The target is a helix-turn-helix transcriptional regulator from Paracoccaceae.

Target sequence: MRGSLQAASGAFLDLMEGNFAKWGLTPSERDVALLSIKGLSIAEIAALRATREGTVKAQSAAIYRKAGVNGRAQLLGLFVEDLLAGLVLEGAEGQAP

Starting antibody Fv, numbered sequentially along each chain: VH: QVQLVQSGAEVKKPGASVKVSCKASGYSITDNNLSWVRQAPGQGLEWMGVINPAGETKYAQKLQGRVTMTTDTSTSTAYMELRSLRSDDTAVYYCAREFYFSLAVWGQGTTVTVSS VL: DIQMTQSPSSLSASVGDRVTITCRASEDYEFLLSWYQQKPGKAPKLLIYAASVLQTGVPSRFSGSGSGTDFTLTISSLQPEDFATYYCQQFPPPSTFGQGTKLEIK

Structure prediction before any mutation:
């Protein structure tokens, strides 16, 4: 699990930051959202953030509300759709009239 | 723009205490974690500890019991107090704001000299 | 606690050279490593976070790589302004910095 977190490219971080800005996440919420999207547990996020699990749960709830989703699965779904849309746009640019 | 502005240089005697301030502008001091890092003359960087937005702290083991980190949200200011000073506490002390698990914004540093 | 070992401790190179600085962790913390540049009398400046991601405003000649316990900072074509000391740092807390690498330009 840990090794795969480092495989994330700068392009993926740029996509995440664009959405975080659109949703109006605070700096703390952005860090929590990043780790949540990478699949870390509440306990793992709390340890990495030097905070309590209760705080992470509250931040997660705020993130989901701001993103307009009901949980982590839907949050991830938004990024999958953005990546797919980006692939379609890049393909369209390569095919563009 | 985000800035961290620290209090001025201090000269202390062994056994005294020092309290360094770190004022944030362009954001709230509680928007993310804040770390304190020191650097003795001619030496490398030494992490001292971190304070999170809820005021919870974690300190470097060698400093446990001598250091206290706090924040005052009404003034957007963080404080680091180091007690029972020794000559080897002579250093430049930095505050730094965390971003994506790195220290993205640094204060200008506060020189603390401990000499008899 | 995690120990960070940088090598070399100092390095002399010419403008245009490719330089490589390494950092080894005593334990596996691969995705939470950052690199900093510090010039004399100045606060450190973040270059690379998450082992390989360039901080905004950092020239593309800087790159980071590595995983597990071994990490590398590379400057692909050394410039005069790159004369500085470089540090790695592991996260999470309790955090540890490497000892530093002083890069001197011939």
């Amino acid at each position: 699990m840990r090794g795969s977190l480092q495989a994330a490219s700068g392009a993926f971080l740029d996509l995440m930051e664009g959405n975080f800005a659109k949703w109006g996440l605070t700096p703390s919420e952005r860090d929590v959202a990043l780790l949540s999207i990478k699949g870390l547990s509440i306990a793992e996020i709390a340890a990495l953030r030097a905070t309590r699990e209760g705080t992470v749960k509250a931040q997660s709830a705020a993130i989901y509300r701001k993103a307009g989703v009901n949980g982590r699965a839907q949050l991830l779904g938004l990024f999958v759709e953005d990546l797919l849309a980006g692939l379609v746009l890049e393909g369209a640019e390569g095919q563009a009239p | 723009q985000v800035q961290l502005v620290q209090s001025g240089a201090e000269v202390k005697k062994p056994g005294a205490s020092v309290k360094v301030s770190c004022k944030a502008s362009g954001y709230s001091i509680t928007d993310n974690n804040l770390s304190w890092v020191r650097q003795a003359p001619g030496q490398g960087l030494e992490w001292m500890g971190v304070i999170n937005p809820a005021g919870e702290t974690k300190y470097a083991q060698k400093l446990q019991g001598r250091v206290t980190m706090t924040t005052d949200t009404s003034t957007s200011t963080a404080y680091m107090e180091l007690r029972s000073l020794r000559s080897d506490d002579t250093a430049v002390y930095y505050c730094a704001r965390e971003f994506y698990f790195s220290l993205a914004v640094w204060g200008q540093g506060t020189t603390v000299t401990v000499s008899s | 606690d995690i120990q960070m070992t940088q090598s070399p401790s100092s390095l002399s190179a010419s403008v245009g050279d490719r330089v490589t600085i390494t950092c080894r962790a005593s334990e596996d913390y691969e995705f939470l490593l950052s690199w900093y540049q510090q010039k004399p009398g100045k606060a450190p400046k973040l270059l690379i976070y998450a082992a390989s991601v360039l901080q905004t405003g950092v020239p593309s000649r800087f790159s980071g790589s590595g995983s597990g316990t071994d990490f590398t900072l590379t400057i692909s074509s050394l410039q005069p302004e790159d004369f500085a000391t470089y540090y790695c740092q592991q996260f999470p807390p309790p955090s540890t910095f490497g000892q530093g690498t002083k890069l001197e330009i011939k």

All structures and binding effects here are computed rather than measured, so they may be mistaken.

## Variant 1: heavy N32D

Heavy Asn32 sits in CDR-H1, and its partners are unknown because the starting design cannot be placed reliably on the target. Would N32D, which turns a neutral amide into an acid, be predicted to mature affinity?

No, it is predicted to erode affinity. The variant's placement is also uncertain, so no contact explains the loss. The starting sequence remains the working design.

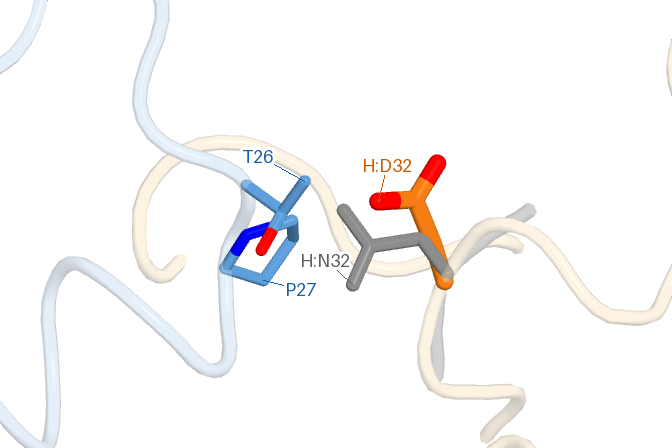
Heavy N32D near target Thr26 and Pro27, with the old binder laid onto the new pose, the old side chain gray, the new one orange and target residues blue. These views use one predicted model apiece and draw its polar contacts as dashes; the description keeps to bonds found in a majority of the models.

## Variant 2: heavy E56Y

Heavy Glu56 lies in CDR-H2, with no contacts that can be assigned. Is E56Y, which trades a negative charge for an aromatic ring, expected to enhance or reduce affinity?

It is expected to reduce it, and Glu56 stays. The model still offers no dependable binding arrangement, leaving open whether the lost charge or the added bulk is responsible.

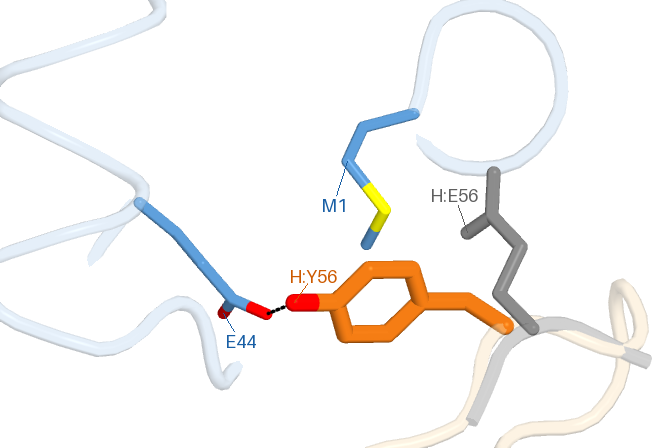
Heavy E56Y with target Met1 and Glu44, the old binder laid onto the new pose.

## Variant 3: heavy R97G

Heavy Arg97 stands at the base of CDR-H3, and its target contacts are likewise unknown. Is the R97G variant predicted to bind less well than the working design?

Yes, less well, so Arg97 is retained. There is no trustworthy interface to interpret. Arginine here often supports the loop's shape in antibodies, and flexible glycine may remove that support.

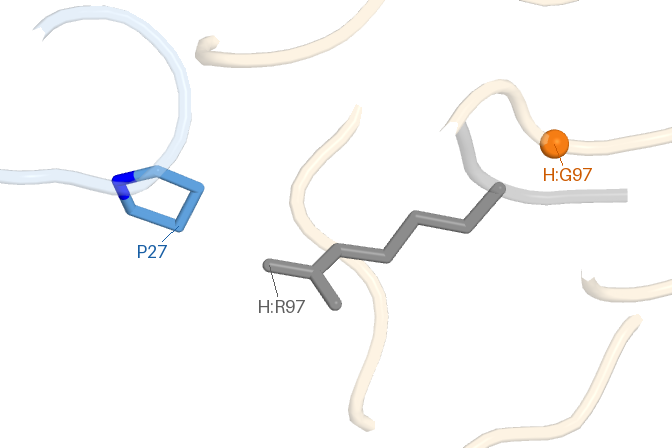
Heavy R97G with target Pro27.

## Variant 4: light E30S

Light Glu30 is in CDR-L1, again without identifiable partners. Does E30S, which substitutes a small neutral side chain for an acid, leave predicted binding unchanged?

No, predicted binding goes up, and E30S enters the working design. The antibody now takes a definite position on the target, although Ser30 itself makes no lasting contact. Removing the charge may relieve an unfavorable interaction or alter the loop, but the contacts do not settle the cause.

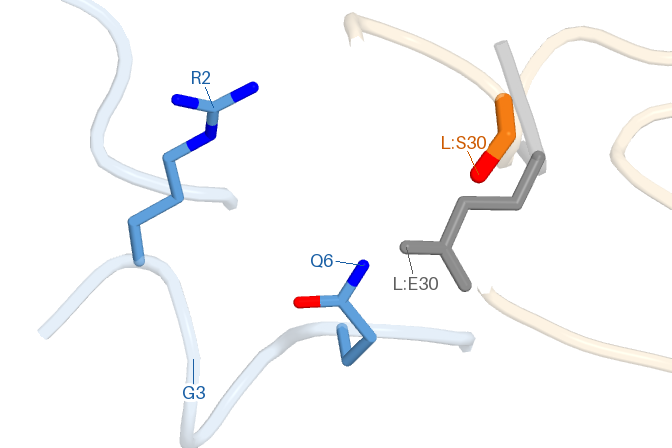
Light E30S with target Arg2, Gly3 and Gln6.

## Variant 5: heavy N32D with light Ser30 in place

In the working design, heavy Asn32 hydrogen-bonds to target Asp31 and Arg49. In this setting, is the N32D variant modelled to bind more tightly?

No, modelled binding is far weaker, and Asn32 stays. The complex loses its well-defined arrangement. An amide can both donate and accept hydrogen bonds, which suits a site between an acid and a base. Aspartate gives up the donor and probably repels target Asp31.

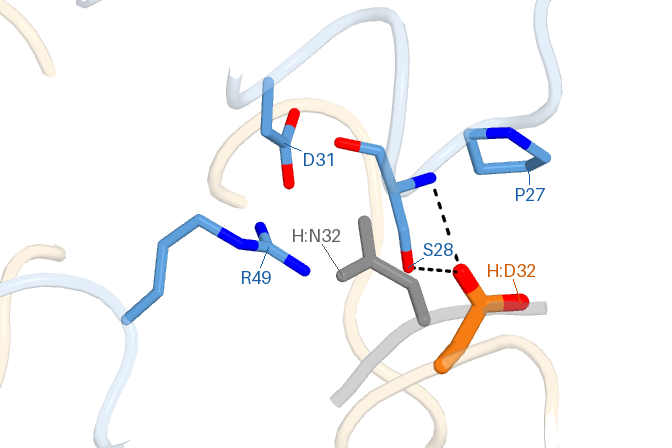
Heavy N32D with target Pro27, Ser28, Asp31 and Arg49.

## Variant 6: heavy D31S

Heavy Asp31, in CDR-H1, rests against target Pro27 and hydrogen-bonds through its backbone to target Ser28. Would D31S count as affinity-maturing in the predictions?

No, predicted affinity stays about flat, and the mutation is not carried forward. Serine keeps the same contacts. Because the hydrogen bonds use the antibody's main chain, the side chain probably matters little.

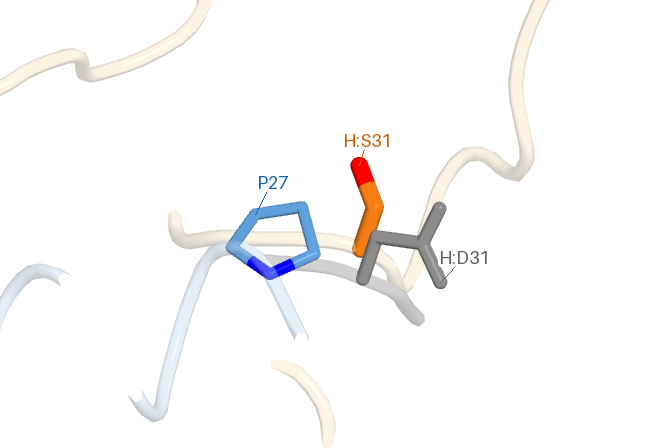
Heavy D31S with target Pro27.

## Variant 7: heavy F101M

Heavy Phe101, in CDR-H3, lies against target Asp31, Leu35 and Arg49. Is F101M, which replaces a rigid ring with a flexible nonpolar chain, expected to be affinity-enhancing or affinity-reducing?

It is expected to be enhancing, and F101M joins the working design. Met101 still touches target Asp31 and Leu35 but no longer Arg49. Methionine may fit this helical surface more comfortably while preserving hydrophobic contact with the leucine, so touching more residues is not necessarily an advantage.

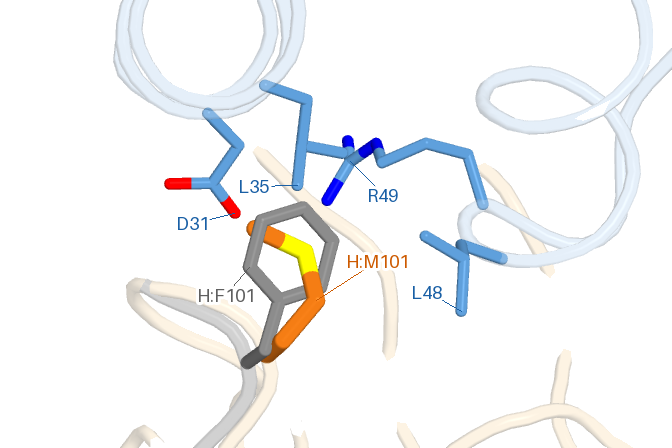
Heavy F101M with target Asp31, Leu35, Leu48 and Arg49.

## Variant 8: heavy A54E/light V53T

Heavy Ala54, in CDR-H2, has no consistent target contact, while light Val53, in CDR-L2, touches target Leu13. Is the heavy A54E/light V53T variant computed to bind less well than the working design?

No, it is computed to bind better, and both mutations are kept. Heavy Glu54 grazes target Thr51 and Thr55, light Thr53 maintains the Leu13 contact, and heavy Lys58 now meets target Ala50. Glutamate may extend CDR-H2 toward a polar patch, while threonine preserves valine's branched shape. Neither mutation is tested alone, so the credit cannot be divided.

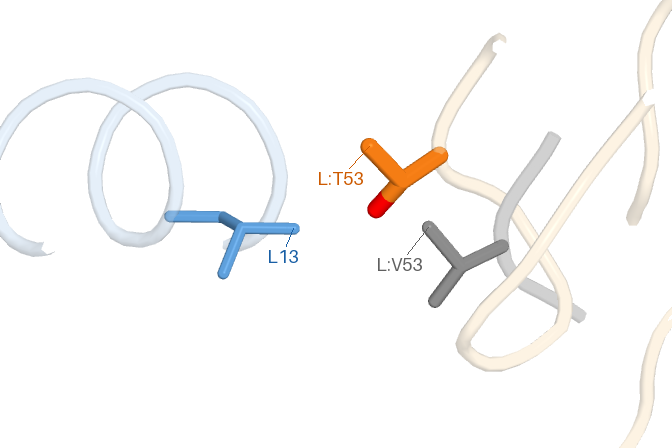
Light V53T with target Leu13.

## Variant 9: light S52E

Light Ser52 is in CDR-L2 and makes no persistent contact with the target. Does adding a negative charge through S52E leave computed binding unchanged?

Yes, it is essentially unchanged, and the working design keeps Ser52. Glutamate finds no stable partner either, which suggests that this position lies outside the interface even though its neighbor reaches the target.

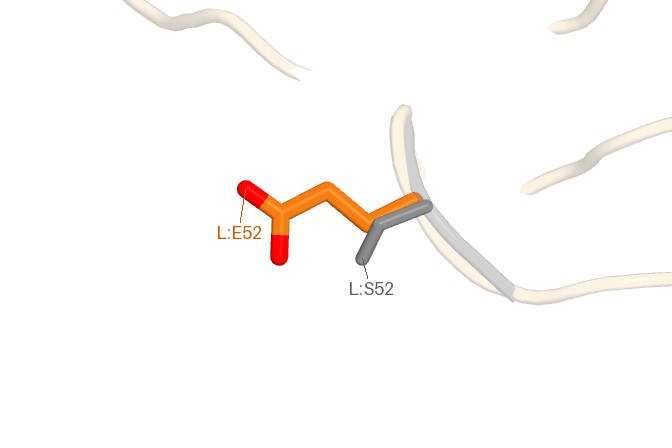
Light S52E, with the old binder laid onto the new pose and no target residue close enough to draw.

## Variant 10: light Y29L

Light Tyr29, in CDR-L1, leans on target Leu48. With its smaller, aliphatic side chain, is the Y29L variant predicted to bind more tightly than the working design?

Yes, it is predicted to bind more tightly, and Y29L is adopted. Leu29 has no sustained contact with the target, but heavy Tyr100 gains packing against target Asp31, and heavy Met101 against target Leu34. The benefit appears indirect: removing the ring may let CDR-H3 settle closer to the target helix.

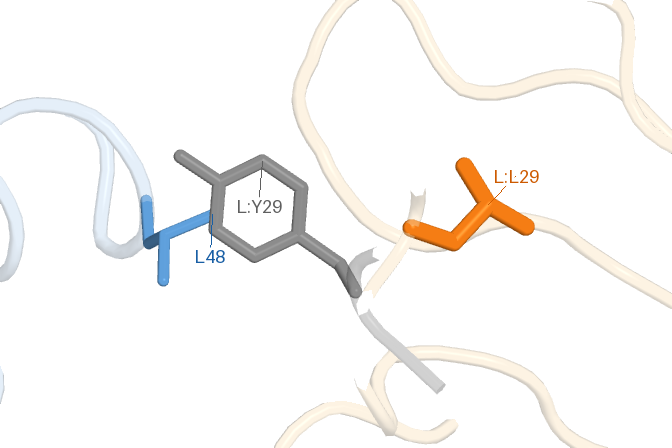
Light Y29L with target Leu48.

## Variant 11: heavy M101K

Heavy Met101 now nestles against target Leu34 and Leu35. Would M101K, which keeps a long flexible chain but adds a positive charge, be expected to mature affinity?

No, it is expected to erode affinity severely, so Met101 remains. The antibody can no longer be placed with confidence. Burying a charge against leucines is probably too costly, whereas phenylalanine and methionine, both nonpolar, each allow a defined interface.

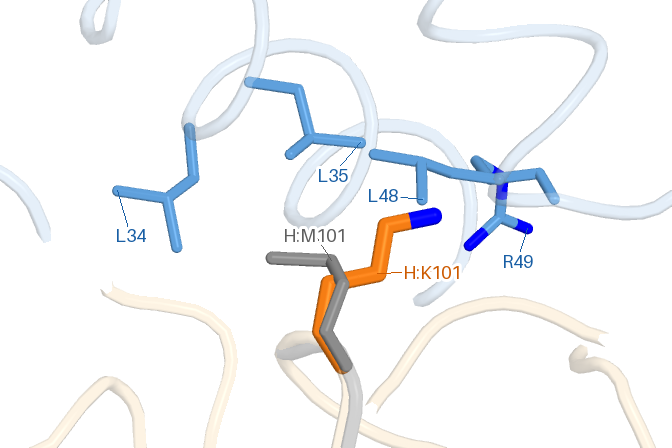
Heavy M101K laid onto the earlier design's pose, with target Leu34, Leu35, Leu48 and Arg49.

## Variant 12: heavy N52Q

Heavy Asn52, in CDR-H2, hydrogen-bonds to a target loop at Thr51 and the backbone of Ala50. Is N52Q, which lengthens the amide side chain by one carbon, expected to enhance or reduce affinity?

It is expected to reduce it greatly, and Asn52 is kept. Gln52 bonds to the same partners and even adds packing against Thr51, so the contacts alone do not explain the drop. One possibility is that the longer chain keeps those bonds only by straining itself or displacing the loop.

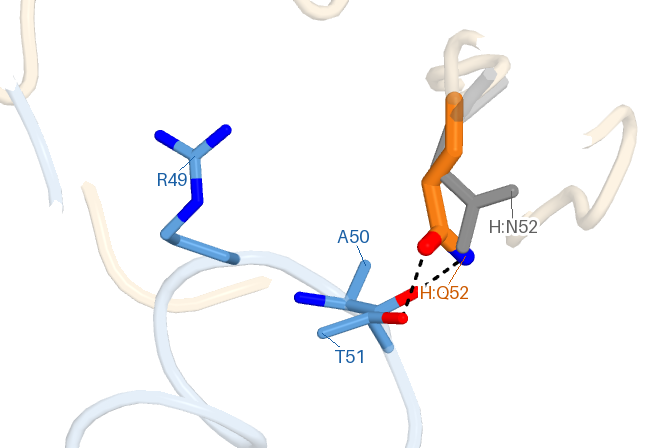
Heavy N52Q with target Arg49, Ala50 and Thr51.

## Variant 13: heavy V50R

Heavy Val50, in CDR-H2, only brushes target Ala50. Is the V50R variant, with a long charged side chain there, predicted to bind less well than the working design?

Yes, far less well, and Val50 stays. Arg50 hydrogen-bonds to the backbone of target Leu48 and presses on Ala50, while heavy Phe99 gains contact with target Arg30. These additions do not account for the loss. The cost of crowding in arginine and stripping water from its charge may outweigh them.

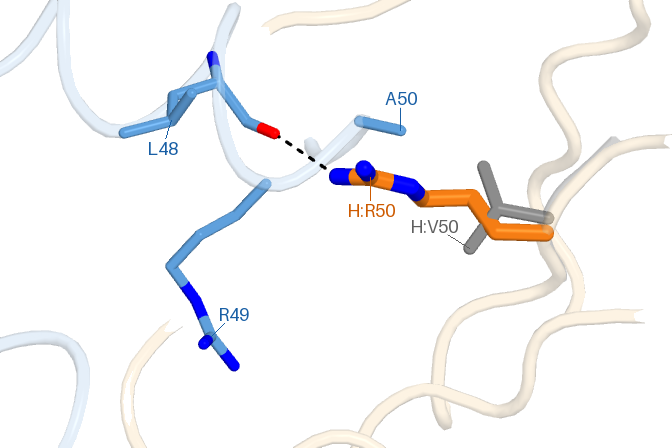
Heavy V50R with target Leu48, Arg49 and Ala50.

## Variant 14: heavy Y100S/light P93V

Heavy Tyr100, in CDR-H3, contacts target Glu17, Phe20, Arg30, Asp31 and Leu34, and its backbone hydrogen-bonds to that aspartate. Light Pro93, in CDR-L3, sits against target Leu48. Does heavy Y100S/light P93V leave modelled binding unchanged?

No, modelled binding goes down, and neither mutation is kept. Heavy Ser100 retains only the backbone hydrogen bond, and light Val93 just skims target Ala47 and Leu48. Losing the ring's broad packing is a plausible cause, but replacing the rigid proline may also matter, and this variant cannot separate them.

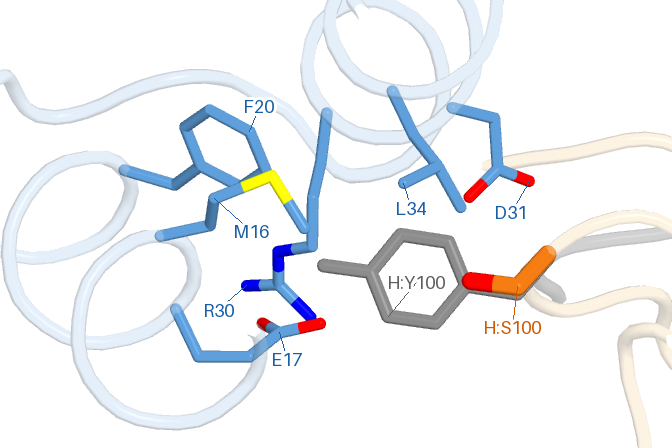
Heavy Y100S with target Met16, Glu17, Phe20, Arg30, Asp31 and Leu34.

## Variant 15: heavy D31N

Heavy Asp31 still touches target Pro27 and bonds through its backbone to target Ser28. Is the D31N variant, similar in shape but uncharged, computed to bind more tightly than the working design?

No, computed binding is essentially unchanged, and aspartate stays. Asn31 preserves those contacts, and heavy Phe99 picks up target Pro27 and Arg30 without evident benefit. As with serine, the result suggests that this position contributes mainly through its backbone.

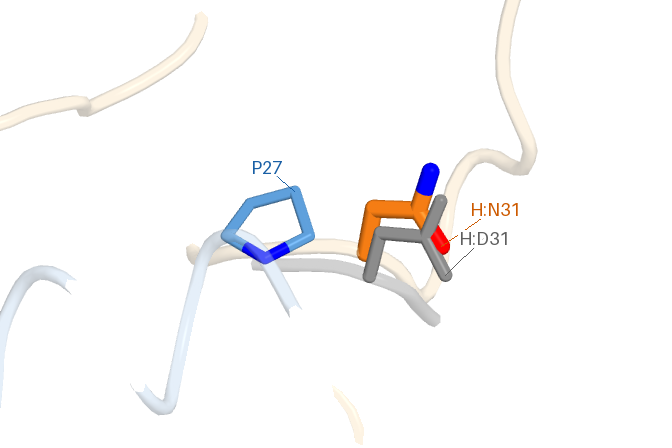
Heavy D31N with target Pro27.

## What this target wants from a binder

The best design carries light E30S/V53T/Y29L and heavy F101M/A54E. It is predicted to bind far better than the starting design, with moderate confidence in the modelled interface.

Final sequence: VH: QVQLVQSGAEVKKPGASVKVSCKASGYSITDNNLSWVRQAPGQGLEWMGVINPEGETKYAQKLQGRVTMTTDTSTSTAYMELRSLRSDDTAVYYCAREFYMSLAVWGQGTTVTVSS VL: DIQMTQSPSSLSASVGDRVTITCRASEDLSFLLSWYQQKPGKAPKLLIYAASTLQTGVPSRFSGSGSGTDFTLTISSLQPEDFATYYCQQFPPPSTFGQGTKLEIK

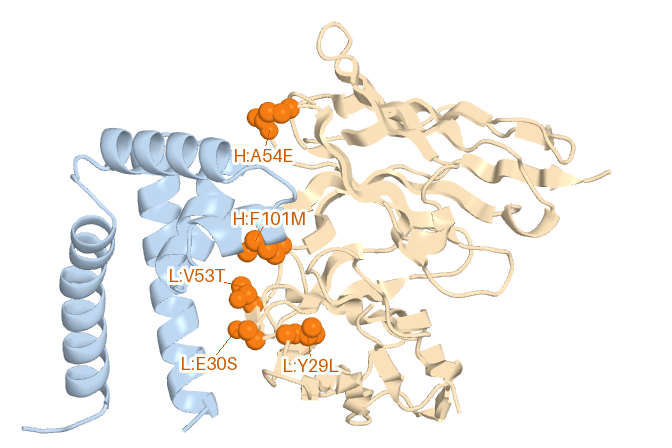
The whole final complex, with the target pale blue, the binder pale orange and side chains that differ from the start as orange spheres.

Against the target's helices, the predictions favor a large aromatic residue at heavy 100, reaching target Phe20 and Leu34 and their charged neighbors, although its removal is tested only in a pair. Beside it, they favor flexible, nonpolar methionine at heavy 101 for target Leu34 and Leu35. The light chain extends this packing: Phe31 meets target Leu35 and Lys38, Thr53 meets target Leu13, and Leu32, Pro92 and Pro93 gather around target Leu48.

For polar contacts, the predictions favor short neutral amides, with heavy Asn32 bonding to target Asp31 and Arg49, and heavy Asn52 to target Ala50 and Thr51. Heavy Asn33 also bonds to the backbone of target Arg49, and heavy Glu56 forms a salt bridge with target Arg52. Heavy 31 holds target Ser28 through its backbone and accepts aspartate, serine or asparagine. Away from direct contact, leucine and serine are favored over the larger tyrosine and glutamate at light 29 and 30.

The predictions most strongly disfavor an acid at heavy 32, a positive charge at heavy 101, a longer amide at heavy 52 and a bulky charged residue at heavy 50. Overall, they favor side chains whose size and polarity suit the site over those that merely add contacts.